# Substitutions in a minibinder against a DUF2493 domain-containing protein

The target is a DUF2493 domain-containing protein from Bacillaceae.

Target sequence: MVRVIIAGSRTFKDYDLLERETIDFLKDYRPSQVEVVSGTAEGADLLGEEFAKKKGCKIKRFFPNWDNLGKTAGYIRNGEMARYADKCIVFWNCISRGSEQMINIATREGLDLKVVKY

Starting binder sequence: QNNMTPAEKEEASGEMEPPPEEYGITDFEFVEMLMELKKENKGVPADVFDKLVDERMKEMAREKARKGGKKNQ

Predicted starting complex, target first:
Amino acid sequence: MVRVIIAGSRTFKDYDLLERETIDFLKDYRPSQVEVVSGTAEGADLLGEEFAKKKGCKIKRFFPNWDNLGKTAGYIRNGEMARYADKCIVFWNCISRGSEQMINIATREGLDLKVVKY
Amino acid sequence: QNNMTPAEKEEASGEMEPPPEEYGITDFEFVEMLMELKKENKGVPADVFDKLVDERMKEMAREKARKGGKKNQ
Repeated sequence: MVRVIIAGSRTFKDYDLLERETIDFLKDYRPSQVEVVSGTAEGADLLGEEFAKKKGCKIKRFFPNWDNLGKTAGYIRNGEMARYADKCIVFWNCISRGSEQMINIATREGLDLKVVKY
Repeated sequence: QNNMTPAEKEEASGEMEPPPEEYGITDFEFVEMLMELKKENKGVPADVFDKLVDERMKEMAREKARKGGKKNQ
């Protein structure tokens, strides 16, 4: 089972781009071998879940714990995803700080990382 | 014309708040610290956790300044 984070900007809407780039990134794996890791945010995270449903991949969701972790819940969720996953693909508008953080974390964790700038 | 501030762009992209840039803390260092702080402080209210985060960030900034990290006047 290969675990792939599909993440990016909350405003990302281009499912066709996500599908094309993610298929290429996962070309060595059958859908049954893939678990899509989602941070459950709007935009790229939810489109990544849609990709998983359409292709028959498993989905693992990480929910931010706003009630107990306050304003840093999103950061912690991203760190936990990076420690869980093997690969990470990020759809980044070159402005989103959250996407930039995910890229930086994935780099330092040594994940197999692909950044799609749009 | 850009009518969004950096803070507004951060809000539009999610609920994340980066550490102050002048502290010299990388994204990885920050998140690593946060995950450890979470393990150390299970069950605390969010406002208590936020205070602990703020204190730990300042401690990290002081350590980086002592080690010859980035210094802004």

All structures and effects on binding described here are computed, not measured.

## Mutant 1: M35E

The short version for M35E: binding is likely worse than in the starting design. In the binder's second helix, M35 packs against target G79, E80 and R83. Glutamate could pair with R83, but it also brings a negative charge toward E80 and gives up a nonpolar surface. The mutant has no reliable modelled pose, so these explanations are tentative. M35 stays.

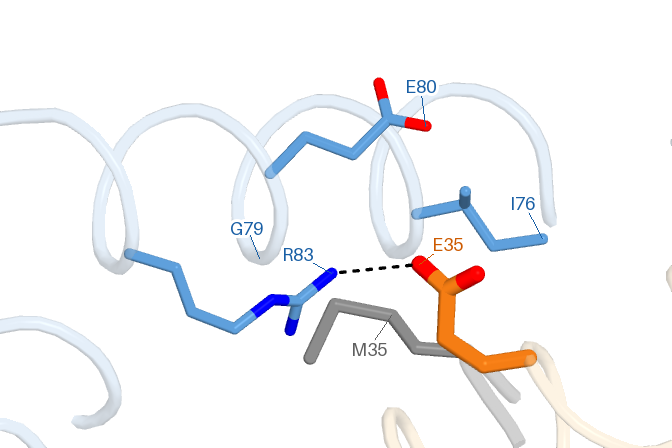
M35E beside target I76, G79, E80 and R83, with the old side chain gray, the new one orange and target residues blue. Each close-up shows one of several predicted models, with close polar atoms joined by dashes; some don't hold up in repeat predictions, and the text doesn't count them.

## Mutant 2: F28Q

Binding is evaluated for F28Q, which is predicted to hurt it. Binder F28, also in the second helix, rests on target R108 and E109. Although charged at their tips, these residues have hydrocarbon stems that a ring can cover, probably better than polar glutamine can. The mutant cannot be placed with confidence and is dropped.

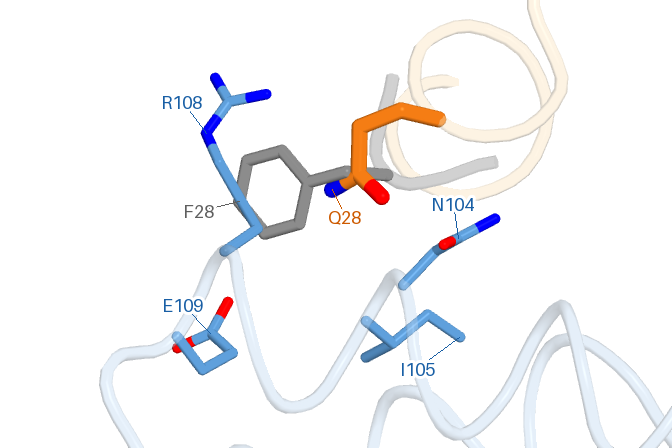
F28Q with target N104, I105, R108 and E109.

## Mutant 3: M16A, F28D and K38S

Modeling suggests that, with M16A, F28D and K38S together, the binder loses a great deal of affinity. The substitutions remove the loop methionine that touches target G74, Y75 and G98, the ring on target R108 and E109, and a second-helix lysine that lies against target L69 and forms a salt bridge with E80. No dependable pose emerges, and the loss cannot be assigned to any one change. The starting design remains the best so far.

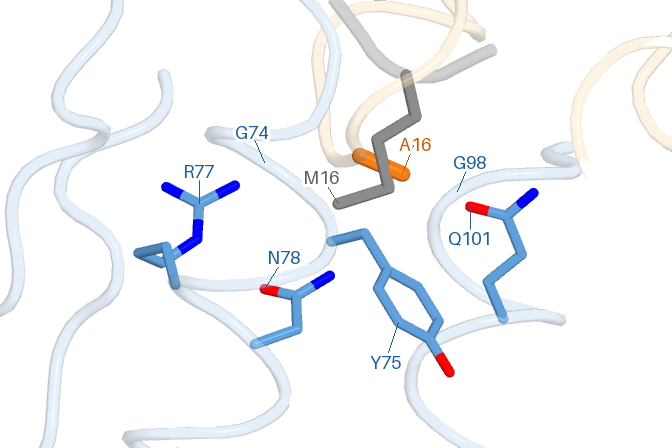
M16A with target G74, Y75, R77, N78, G98 and Q101.

## Mutant 4: D27Y

If you make D27Y in this binder, predicted binding goes down. From the second helix, binder D27 forms a salt bridge with target R97, packs against Q101 and N104, and hydrogen-bonds to N104. Tyrosine is neutral and much larger, so it plausibly fits this polar site poorly, though the mutant's pose is uncertain. D27 is kept.

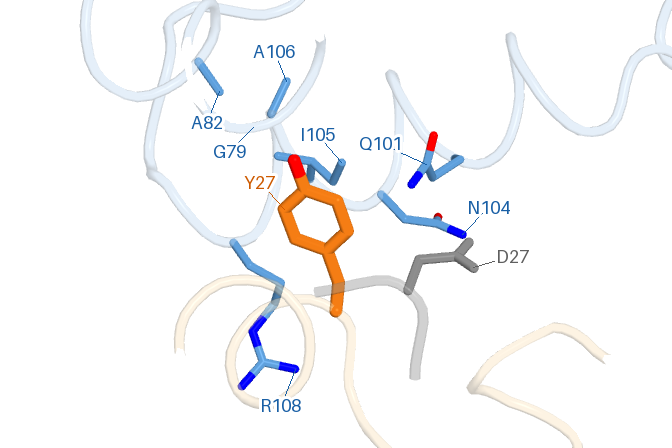
D27Y laid onto the earlier design's pose, near target residues including Q101, N104, I105 and R108.

## Mutant 5: V44I

Introduced into the starting design, V44I produces essentially no change in predicted binding. Valine and isoleucine at this binder loop position both only graze target N68, so the added carbon seems to have little to contact. The substitution is not adopted.

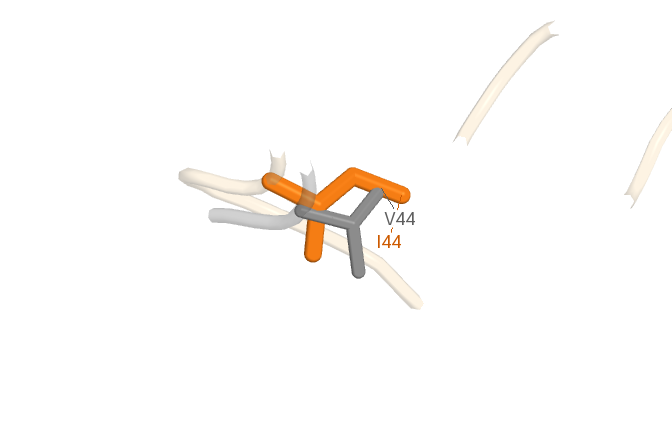
V44I, with no target residue close enough to be drawn.

## Mutant 6: I25L

The short version for I25L: likely better binding. Neither side chain at this binder loop position keeps a steady contact with the target. Elsewhere, binder K9 now packs on target W66 and binder E10 on target R10 and A41, while binder E17 loses a backbone hydrogen bond to target Y75. Moving the side chain's branch point may alter the loop and reposition the first helix, but this is an inference. The mutant becomes the best design so far.

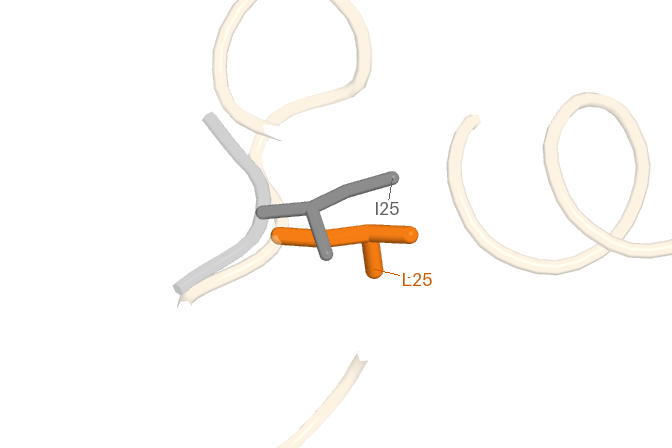
I25L, with no target residue near enough to show.

## Mutant 7: L34A

Binding is evaluated for L34A, which is predicted to help. In the binder's second helix, L34 contacts target T72, Y75 and I76, whereas alanine reaches only I76. Binder F30, however, now packs on target T72, and binder V44 and A46 gain backbone hydrogen bonds to target N68 and D67, respectively.

Some packing is lost, including that of binder E10 on target R10 and binder M16 on target T72. The smaller side chain may let the surrounding surfaces fit together better. L34A is carried forward.

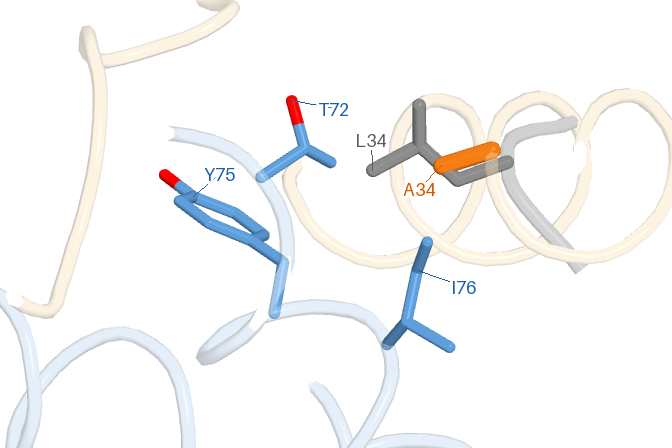
L34A with target T72, Y75 and I76.

## Mutant 8: A7E, E15S and P45K

Modeling suggests that, upon A7E, E15S and P45K, the binder gains affinity. The contacts do not readily explain why. In the first helix, binder E7 sits near the like charge of target E42, where alanine made no lasting contact, and binder S15 gives up a salt bridge to target R10. Loop residue K45, like the proline before it, only brushes target D67 and N68. Binder M16 does regain target T72. No single substitution can be credited, and all three join the best design so far.

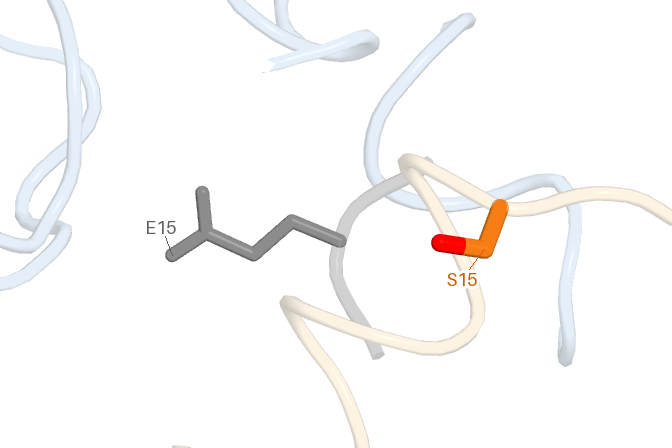
E15S, with the old binder laid onto the new pose and no target residue within drawing range.

## Mutant 9: M16F

If you make M16F in this binder, predicted binding stays about the same. Binder M16 now lies against target K71, T72 and Y75, and phenylalanine keeps only K71. Meanwhile, binder G14 gains a backbone hydrogen bond with target K71, and binder M35 reaches target I76. These gains may offset the lost packing. Methionine is retained.

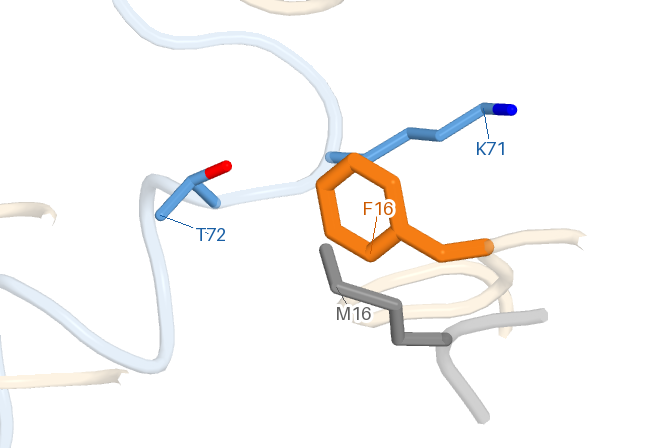
M16F with target K71 and T72, the old binder laid onto the new pose.

## Mutant 10: F28L

Introduced into the best design so far, F28L produces a predicted loss in binding. At this stage binder F28 packs on target R108, and leucine touches both R108 and E109, so lost contacts do not account for the result. Since glutamine also fares worse here, the site may prefer a broad, flat ring. F28 stays.

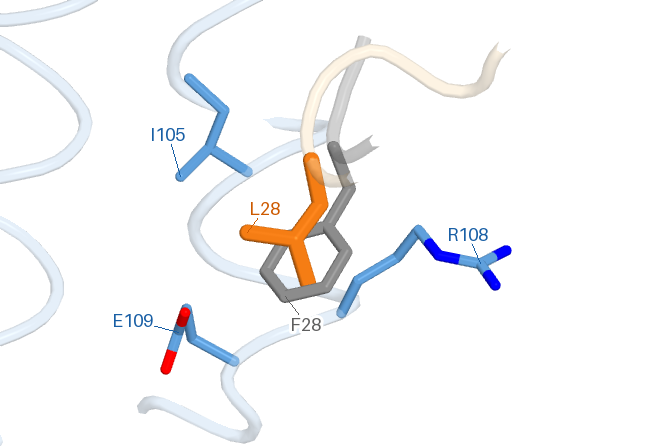
F28L with target I105, R108 and E109.

## Mutant 11: V44T

The short version for V44T: likely much worse binding. Binder V44 now makes a backbone hydrogen bond to target N68, which threonine could in principle keep, yet the mutant has no trustworthy pose. Threonine resembles valine in shape but replaces a methyl with a hydroxyl. Given that isoleucine is tolerated in the starting design, a nonpolar side chain may help hold this loop in place. Valine is kept.

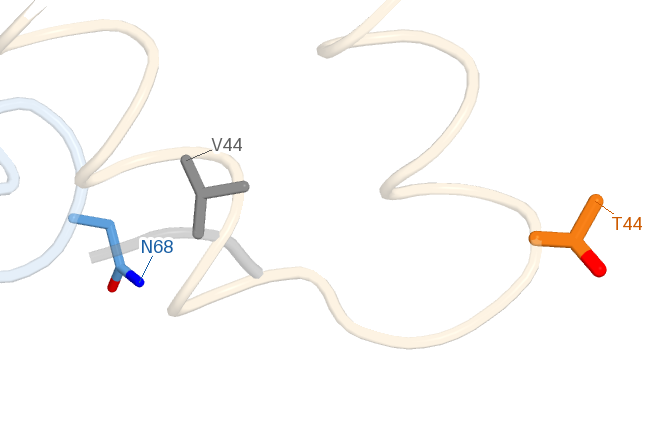
V44T laid onto the earlier design's pose, beside target N68.

## Mutant 12: G14F

Binding is evaluated for G14F, which is predicted to strengthen it. In the binder's first helix, G14 only skims target R97, G98 and Q101. Phenylalanine packs against all of them and against G74 and Y75 as well. The target's glycines, having no side chains, probably leave a hollow that the ring fills. Binder M35 also gains target I76, while binder V31 loses target I105. This mutant is the new best design so far.

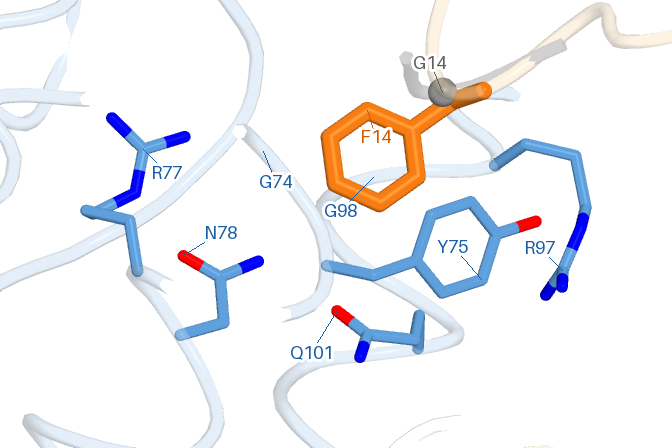
G14F with target G74, Y75, R77, N78, R97, G98 and Q101.

## Mutant 13: F14L

Modeling suggests that, upon F14L, the binder loses affinity. Leucine keeps target Y75 and G98 but no longer packs on G74, R97 or Q101. Binder V31 recovers target I105, and binder E10 loses target A41. With glycine and leucine both falling short of phenylalanine, the hollow appears to reward a large, flat side chain. F14 remains.

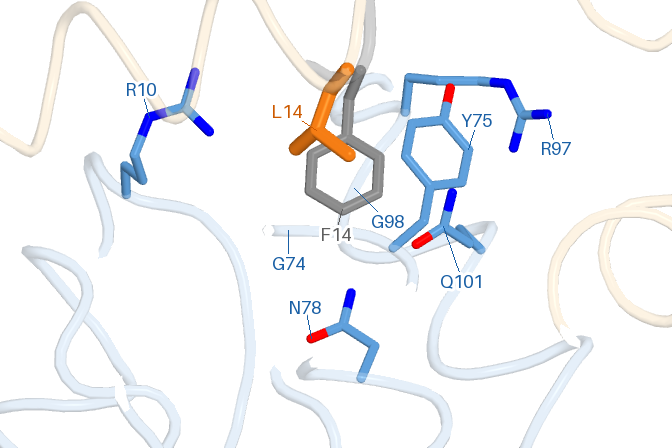
F14L among target residues including G74, Y75, R97, G98 and Q101.

## Mutant 14: M16G

If you make M16G in this binder, predicted binding drops. Methionine covers target K71, T72 and Y75, while glycine scarcely meets Y75. Binder E10 also shifts, gaining a salt bridge to target R10 but losing one to R77, along with its packing on A41 and W66. Because phenylalanine is tolerated in an earlier design, position 16 probably needs some bulk, both to pack and to restrain the loop. M16 is kept.

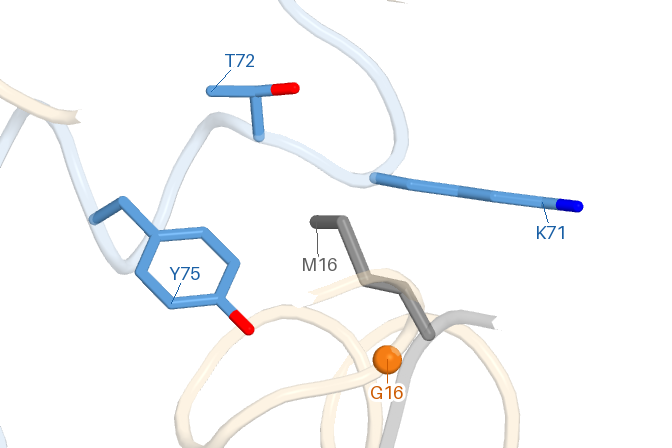
M16G with target K71, T72 and Y75.

## Mutant 15: K38Q

Introduced into the best design so far, K38Q produces little net change in predicted binding. Glutamine preserves the packing on target L69 but loses the salt bridge to E80, and binder K39 ends up near the like charge of target R83. That salt bridge therefore seems to contribute little. The substitution is not adopted.

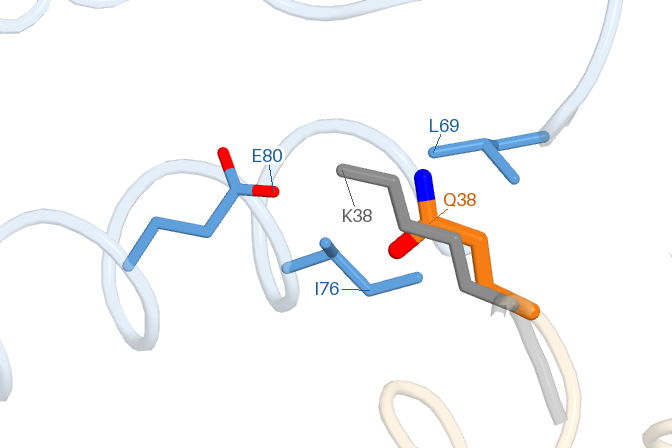
K38Q with target L69, I76 and E80.

## Mutant 16: D27Y

The short version for D27Y in the current design: likely far worse binding. Tyrosine abandons aspartate's contacts with target R97, Q101 and N104. It instead packs on target Y75, I76, G79 and I105, and hydrogen-bonds to the backbone of I76, G79 and E80.

Binder E10 loses target A41, binder S13 its hydrogen bond to target G74, and binder E21 its salt bridge to target R97. The binder appears to shift to accommodate the ring, at the expense of its existing fit. D27 stays.

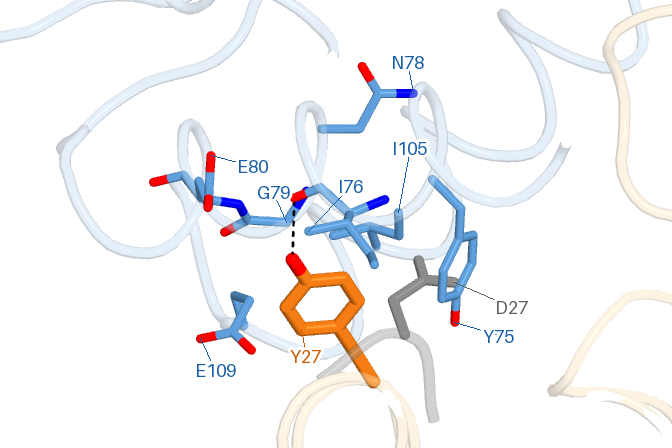
D27Y near target residues including Y75, I76, G79, E80 and I105, with the old binder laid onto the new pose.

## The final design

The best design overall is mutant 12, which carries A7E, G14F, E15S, I25L, L34A and P45K. It is predicted to bind far better than the starting design, and its interface is modelled with confidence.

Final binder sequence: QNNMTPEEKEEASFSMEPPPEEYGLTDFEFVEMAMELKKENKGVKADVFDKLVDERMKEMAREKARKGGKKNQ

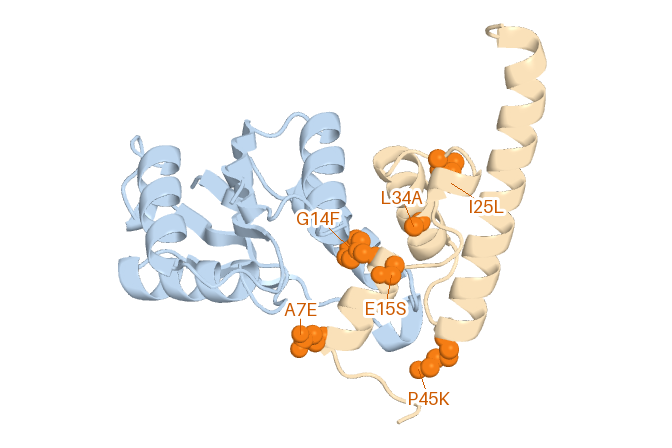
The final complex, with the target pale blue, the binder pale orange and side chains that differ from the start as orange spheres.

## What this target wants from a binder

The predictions favor nonpolar packing along the target helix bearing T72, Y75 and I76, supplied by binder M16, F30, V31, A34, M35, F49 and V53. Within this patch, they prefer methionine to glutamate at position 35, a sizeable side chain at 16 and a small one at 34. They also favor phenylalanine at 14, between target G74 and G98, and at 28, against target R108.

Among polar contacts, the predictions favor aspartate at binder position 27, facing target R97 and N104, while position 38 accepts lysine or glutamine. Binder E10, E11, E21 and E32 also pair with target arginines in the final model, although none is tested by substitution. In the binder's loops, leucine is preferred at 25 and a nonpolar residue at 44.

The changes to avoid, by these predictions, are smaller replacements for F14 or F28, glycine at 16, tyrosine at 27, glutamate at 35 and threonine at 44.